Substitutions in a minibinder against a DUF465 domain-containing protein

The target was a DUF465 domain-containing protein from Nitrospirota.

Target sequence: MQTEQGLADQLRQTSREFKSLEETHHRLDGELNELQRRHVLTPQEEVVKKHLQKEKLAMKDKMAELLRQYREQGTVHAAH

Starting binder: NNAAAEILLSLLEFEDFLDRLLDILQERADANSGNPEAKKILDKAIRIVRSAKKETSSKIRDALRRLSQ

In silico complex, binder last:
Amino acid sequence: MQTEQGLADQLRQTSREFKSLEETHHRLDGELNELQRRHVLTPQEEVVKKHLQKEKLAMKDKMAELLRQYREQGTVHAAH
Amino acid sequence: NNAAAEILLSLLEFEDFLDRLLDILQERADANSGNPEAKKILDKAIRIVRSAKKETSSKIRDALRRLSQ
């Protein structure tokens, strides 16, 4: 449903989600880069690396979904 | 807009490629620890790819920041 207030709420929520994704990408990038620089990983570090890689995949799935929403919001808004 | 969204998705795919390439290069460098000449070449390749990844990751965050505005 696309009321003026409902669309504004969607755009604000999408904006907050992009900011959250930027923060998440920054953290995962830093943590994964640090582990990648190490010559040899302990078994615990290998587990952490695999967990972070899984989080990164989940983040990318969320980015793809959010981008679909962003495109739809722009299309509906322009049509008004 | 659609162009910004497609650029961001392309950057994410390229970052994935660079991450996988770094893992492969590091594995090959470790496997060649007894071959100094091969390791030297692989370490140089790692530095180049890591620099490209840093730039790509920065562009991803810039795009996300702009979309959050």
């Amino acid at each position: 449903m696309q009321t003026e207030q409902g669309l504004a709420d969607q755009l604000r929520q999408t904006s907050r989600e992009f900011k959250s994704l930027e923060e998440t990408h920054h953290r995962l990038d830093g943590e994964l880069n640090e582990l990648q620089r190490r010559h040899v990983l302990t078994p615990q570090e290998e587990v952490v690396k695999k967990h972070l890689q899984k989080e990164k995949l989940a983040m990318k799935d969320k980015m793809a979904e959010l981008l679909r929403q962003y495109r739809e919001q722009g299309t509906v808004h322009a049509a008004h | 807009n659609n162009a910004a969204a497609e650029i961001l998705l392309s950057l994410l795919e390229f970052e994935d490629f660079l991450d996988r390439l770094l893992d492969i290069l590091q594995e090959r460098a470790d496997a060649n620890s007894g071959n100094p000449e091969a390791k030297k070449i692989l370490d140089k390749a790692i530095r180049i790819v890591r620099s490209a990844k840093k730039e790509t990751s920065s562009k991803i965050r810039d795009a996300l920041r702009r979309l959050s505005q």

All structures and effects on binding described here were computed, and none was tested by experiment.

1. The first variant changed binder asparagine 2 to glutamate, lysine 39 to methionine, isoleucine 46 to glutamine and serine 68 to alanine. The modelled interface improved, making this the parent. Ala68 kept serine's backbone hydrogen bond to target Ser15 and its packing against Phe18 and Lys19, so the hydroxyl seemed dispensable. The other new residues made no lasting contact, and the gain could not be assigned to any one substitution.

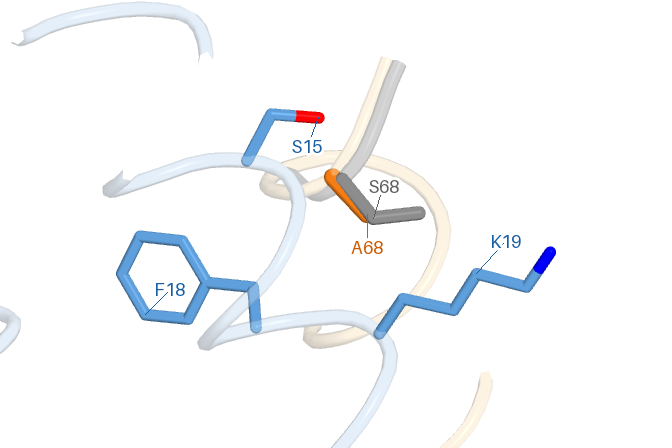
Serine 68 to alanine beside target Ser15, Phe18 and Lys19, with the old side chain gray, the new one orange and target residues blue. These views use one predicted model apiece and draw its polar contacts as dashes; the text counts only contacts that most of the models share.

2. Glutamate 15 to aspartate, lysine 53 to arginine and glutamine 69 to asparagine made the modelled interaction much weaker. The shorter Asp15 formed salt bridges with target Lys56 and Lys60 but lost the hydrogen bond to His25. Binder Arg53 bonded to target Gln36 but, unlike lysine, missed Asn33. Every charge was preserved, suggesting that reach and shape also mattered.

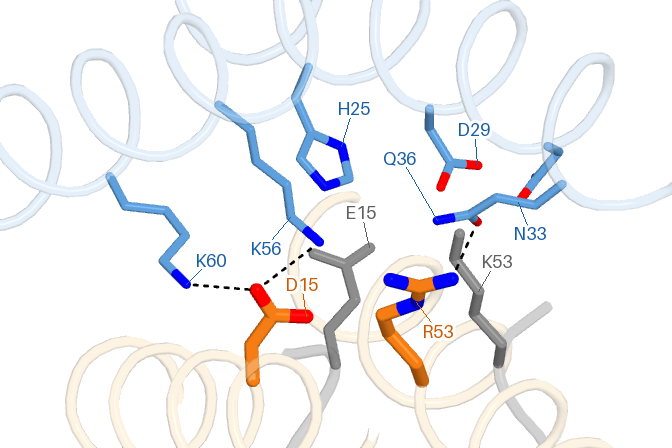
Glutamate 15 to aspartate and lysine 53 to arginine, with target His25, Asn33, Gln36, Lys56 and Lys60.

3. Leucine 9 to serine, arginine 50 to asparagine, alanine 52 to methionine and arginine 61 to threonine were together predicted to be very damaging. Binder Arg61 had lain against target Glu22, His25 and His26 and paired with Asp29, whereas threonine reached only Glu22. Ser9 gave up leucine's packing against target Ala64 and Leu67, and binder position 50 lost target Arg37. These losses may have added up.

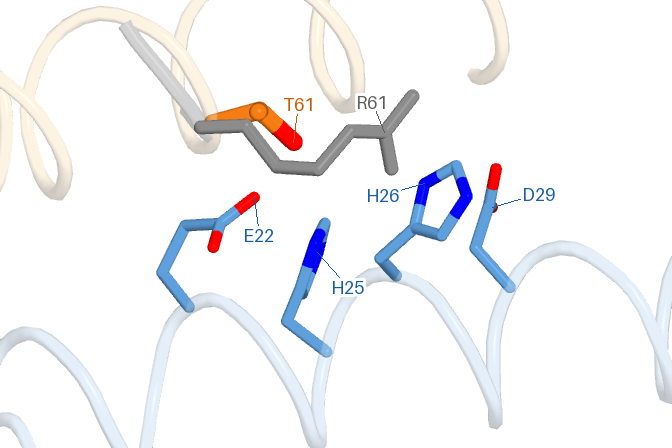
Arginine 61 to threonine, with target Glu22, His25, His26 and Asp29.

4. With aspartate 16 to serine, arginine 50 to aspartate and serine 57 to leucine, the variant was far less likely to bind, by the model. It could not be placed reliably, so its contacts were unknown. In the parent, Asp16 formed a salt bridge with target Lys60, and binder Ser57 hydrogen-bonded to target Asp29. Serine lacks the charge for the former role, and leucine the hydroxyl for the latter.

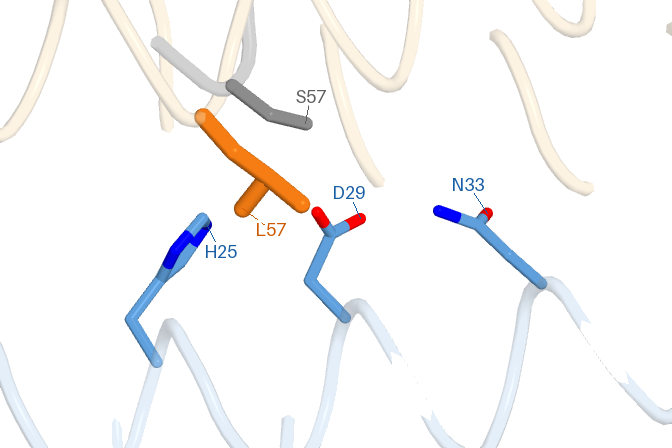
Serine 57 to leucine, laid onto the parent's pose near target His25, Asp29 and Asn33.

5. Next came lysine 53 to phenylalanine, leucine 64 to lysine and leucine 67 to methionine. The variant was far inferior by the score, and its placement was uncertain. Binder Leu64 had nestled among target Phe18, Leu21, Glu22 and Met63, a largely nonpolar patch where burying a charge would probably be costly. Phenylalanine also could not reproduce the hydrogen bonds from binder Lys53 to target Asn33 and Gln36.

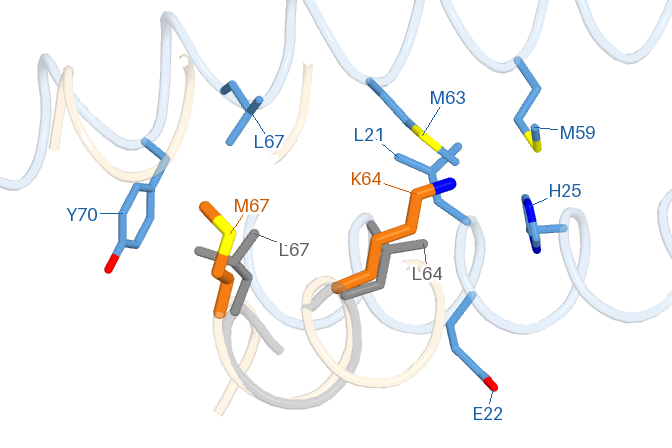
Leucine 64 to lysine and leucine 67 to methionine, laid onto the parent's pose near target Leu21, Glu22, Met63 and Tyr70.

6. Leucine 12 to alanine, leucine 64 to phenylalanine, arginine 65 to histidine and leucine 67 to phenylalanine were combined, and the modelled interface deteriorated sharply. Both phenylalanines kept the leucines' partners and added others. However, Phe64 now touched target His25 while binder Arg61 lost it, possibly through crowding. His65 offered target Glu22 a hydrogen bond in place of a salt bridge, and binder Ala12 met target Lys60 and Met63 with a smaller side chain.

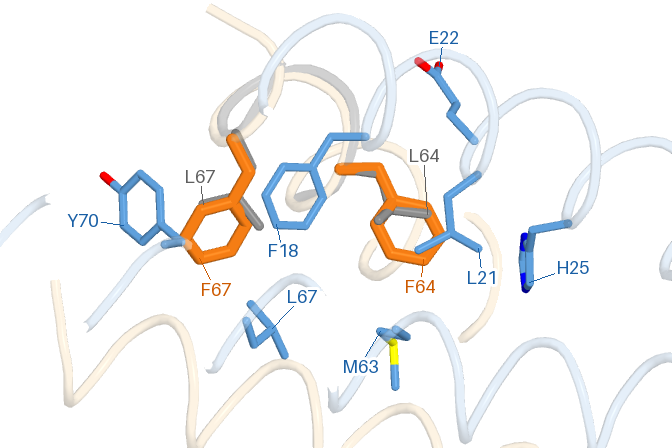
Leucines 64 and 67 to phenylalanine, with target Phe18, Leu21, His25, Met63 and Tyr70.

7. After arginine 50 to glutamine, arginine 61 to threonine and leucine 67 to methionine, the modelled interaction got much weaker. Thr61 again retained only target Glu22, and binder Gln50 merely grazed target Gln36 and Arg37. Met67 preserved the packing against target Phe18 and Tyr70, but binder Leu64 lost target Phe18 and Leu21, hinting at a looser fit along the second helix.

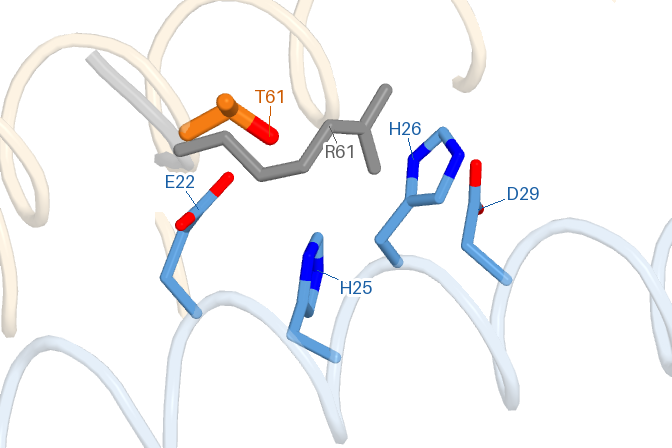
Arginine 61 to threonine beside target Glu22, His25, His26 and Asp29.

8. This variant carried isoleucine 60 to arginine, leucine 64 to phenylalanine, arginine 65 to lysine and alanine 68 to serine. The set was predicted to be severely damaging, and no dependable complex emerged to explain why. Binder Ile60 had rested against target His25, so a long, charged replacement beside an enlarged residue 64 may have fitted poorly.

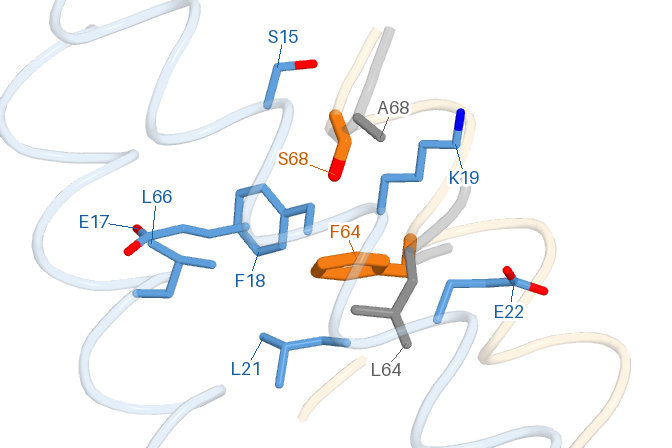
Leucine 64 to phenylalanine and alanine 68 to serine, laid onto the parent's pose near target Ser15, Phe18, Lys19, Leu21 and Glu22.

9. Leucine 21 to arginine, arginine 50 to phenylalanine and aspartate 62 to glutamate were together predicted to be advantageous, and this variant became the parent. Binder Arg50 had lain against target Arg37, another positive residue, while Phe50 packed across target Asn33, Gln36 and Arg37. A neutral ring plausibly relieved repulsion and covered more surface. Binder Arg21 and Glu62 made no persistent contact, though indirect contributions could not be excluded. Elsewhere, binder Glu15 gained a salt bridge to target Lys60.

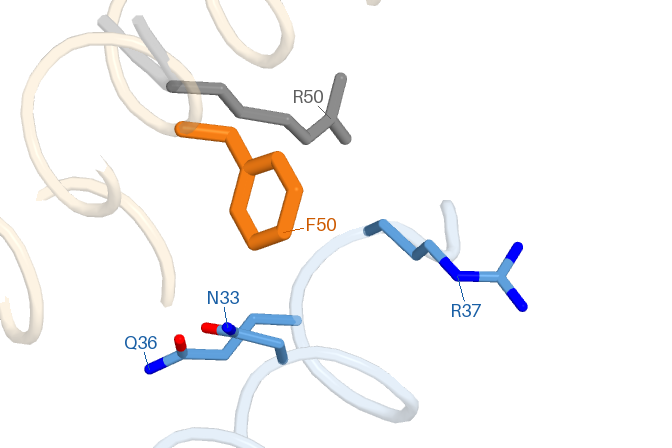
Arginine 50 to phenylalanine, with target Asn33, Gln36 and Arg37.

10. Asparagine 1 to serine, leucine 9 to glutamate and isoleucine 24 to lysine left the modelled interaction about as strong, and the parent was kept. Ser1 preserved the hydrogen bond to target Tyr70, which came from the binder's backbone, and binder Lys24 stayed off the interface. Glu9 still lay against target Leu67 and added a salt bridge to Arg71, with no net benefit to the variant.

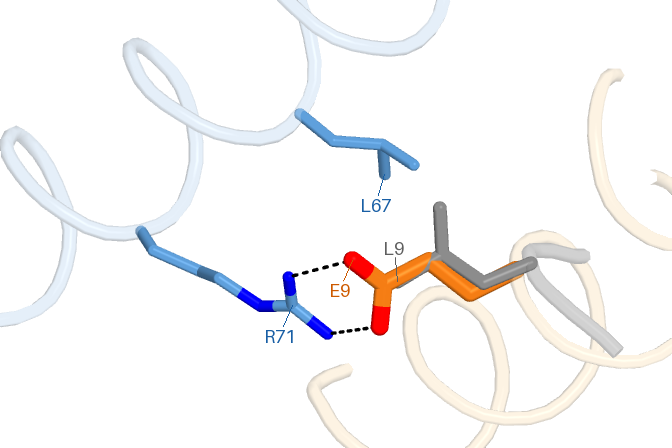
Leucine 9 to glutamate, with target Leu67 and Arg71.

11. Glutamate 2 to leucine, glutamine 46 to methionine, arginine 61 to serine and leucine 67 to methionine gave a variant far inferior by the score. Leu2 traded a salt bridge with target Arg71 for packing. Met46 lacked the amide that had bonded to the target backbone at Gln36 and Arg38, and binder Gln26 lost its bonds to the same stretch. Ser61 only brushed target Glu22 and His25, while binder Met67 kept leucine's partners. The combined polar losses were a plausible cause.

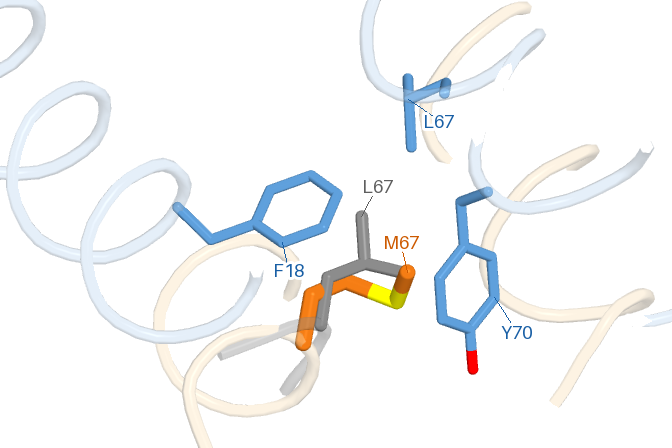
Leucine 67 to methionine, with target Phe18, Leu67 and Tyr70.

12. Asparagine 1 to serine, serine 33 to leucine and arginine 61 to serine were predicted to be tolerated, roughly matching the parent without replacing it. Ser61 gave up target His25, His26 and Asp29 but hydrogen-bonded to Glu22. Binder Ser1 kept its backbone bond, and Leu33 scarcely reached target His39. Arginine at 61 therefore appeared replaceable, at least in this combination.

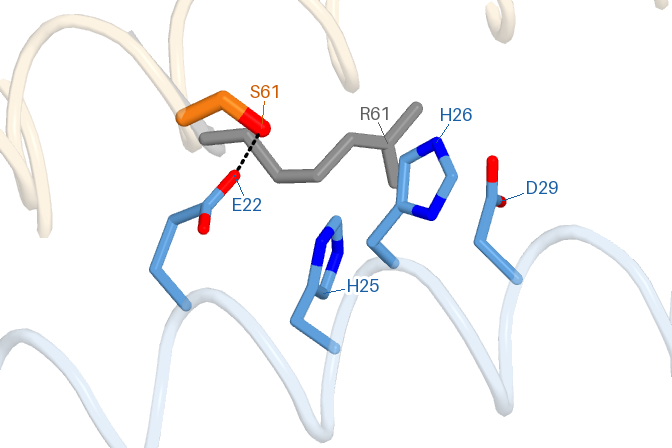
Arginine 61 to serine, with target Glu22, His25, His26 and Asp29.

13. With glutamine 46 to aspartate, arginine 61 to glutamine and alanine 68 to asparagine, the modelled interface deteriorated greatly. Asp46, shorter and without a side-chain hydrogen-bond donor, lost the target backbone at Gln36 and Arg38. Gln61 held target His25 and His26 but not Glu22 or Asp29. Binder Asn68 added a hydrogen bond to target Ser15 while losing Phe18, perhaps a poor trade for nonpolar packing.

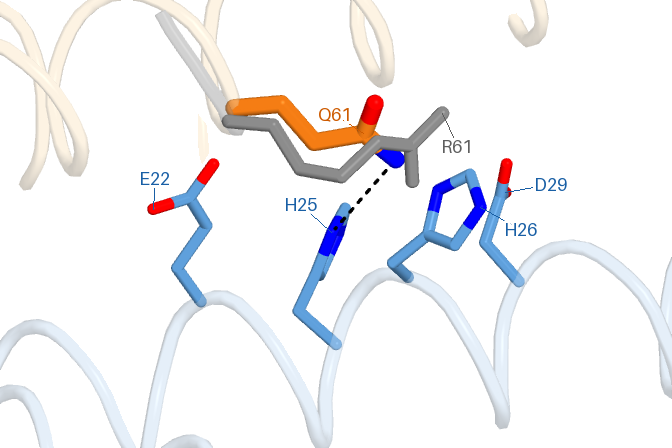
Arginine 61 to glutamine, with target Glu22, His25, His26 and Asp29.

14. Glutamate 15 to alanine, aspartate 23 to tryptophan, arginine 61 to isoleucine and leucine 67 to threonine made binding far less likely, by the model. The binder adopted a different pose, with Ile61 against target Leu28 and Glu31 and the other new residues disengaged. Removing salt bridges to target Lys49, Lys56 and Lys60, along with packing against Phe18 and Tyr70, probably undermined the original arrangement.

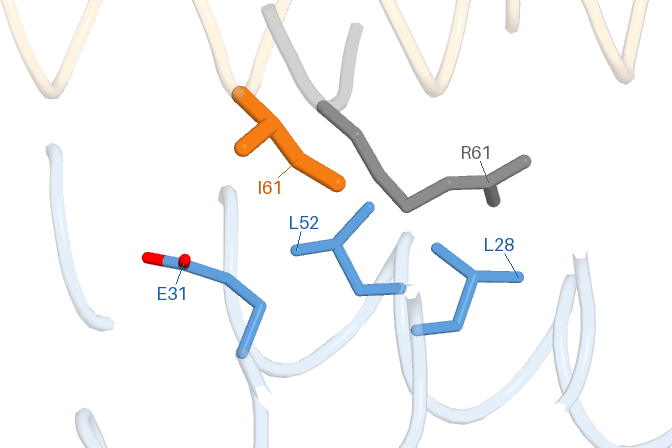
Arginine 61 to isoleucine, with the parent laid onto the new pose near target Leu28, Glu31 and Leu52.

15. Glutamate 6 to tyrosine, aspartate 30 to glutamine, serine 57 to arginine and alanine 68 to glutamine came together. The modelled interaction became much weaker. Arg57 formed salt bridges with target Glu22 and Asp29 but approached the positive Lys56. Meanwhile, binder Glu15 and Asp16 lost their bridges to target Lys60, binder position 6 lost target Arg71, and Gln68 no longer packed against target Phe18 and Lys19. The disruption apparently outweighed the new pairings.

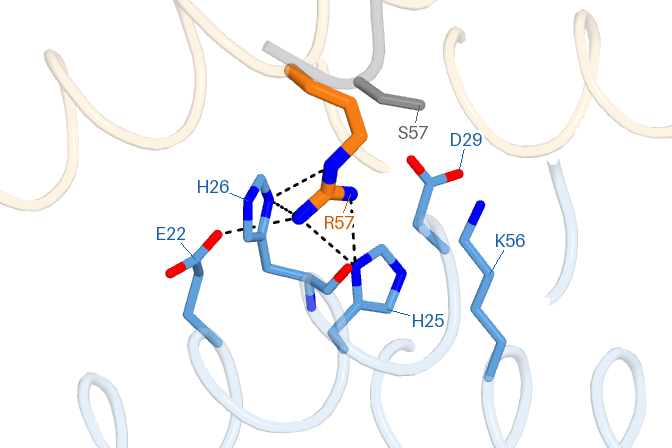
Serine 57 to arginine, with target Glu22, His25, His26, Asp29 and Lys56.

16. Leucine 22 to valine, phenylalanine 50 to isoleucine, serine 57 to threonine and arginine 61 to glutamine were jointly predicted to be highly damaging. Val22 still touched target Gln36, and Thr57 still bonded to target Asp29. Ile50, however, lost all of the ring's contacts, and Gln61 lacked the salt bridge to target Asp29. Valine, isoleucine and threonine also branch near the backbone, which may have strained the helices.

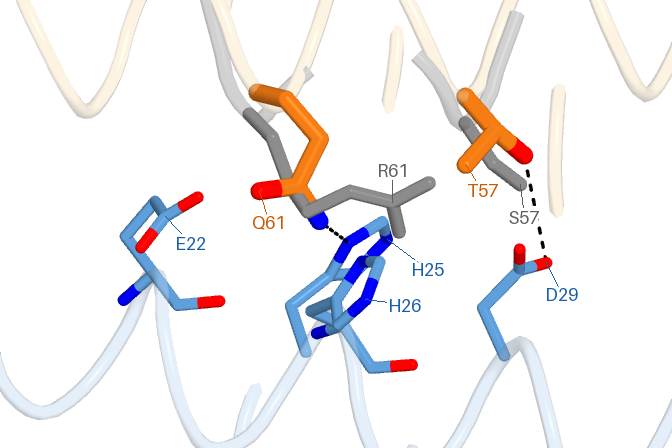
Arginine 61 to glutamine and serine 57 to threonine, with target Glu22, His25, His26 and Asp29.

Variant 9 was the best overall and superior to the start by the score. It carried Glu2, Met39, Gln46 and Ala68 from variant 1, plus Arg21, Phe50 and Glu62.

Final binder: NEAAAEILLSLLEFEDFLDRRLDILQERADANSGNPEAMKILDKAQRIVFSAKKETSSKIREALRRLAQ

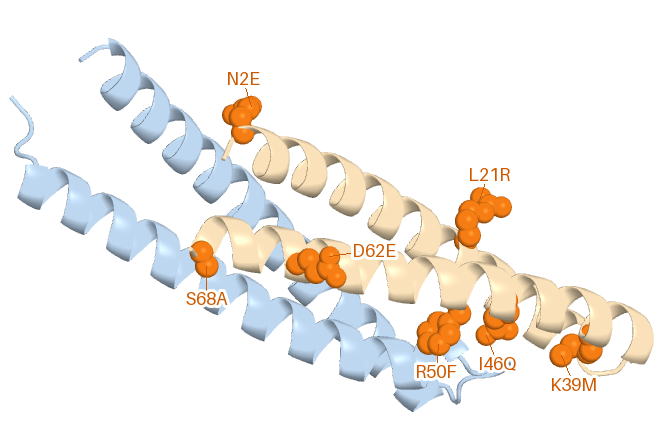
The final complex, with the target pale blue, the binder pale orange and side chains that differ from the start as orange spheres.

The predictions favored binder leucines at 8, 12, 64 and 67 against target Phe18, Leu21, Met63, Leu67 and Tyr70, with a small residue at binder position 68. They favored acidic residues at 15, 16, 19 and 23 facing target Lys49, Lys56 and Lys60. On the binder's second helix, the preferred pattern placed Gln46 against the target backbone, Phe50 against target Asn33, Gln36 and Arg37, and Ile60 against target His25. Binder Lys53, Ser57 and Arg61 met target Asp29, and binder Arg65 paired with target Glu22, although serine could serve at 61 in one setting.

The predictions disfavored variants with charge or extra bulk at binder position 64, large side chains at 57, loss of the amide at 46, or shortening or removal of the lysine-facing acids. Because every variant combined substitutions, these preferences for individual positions remain inferences.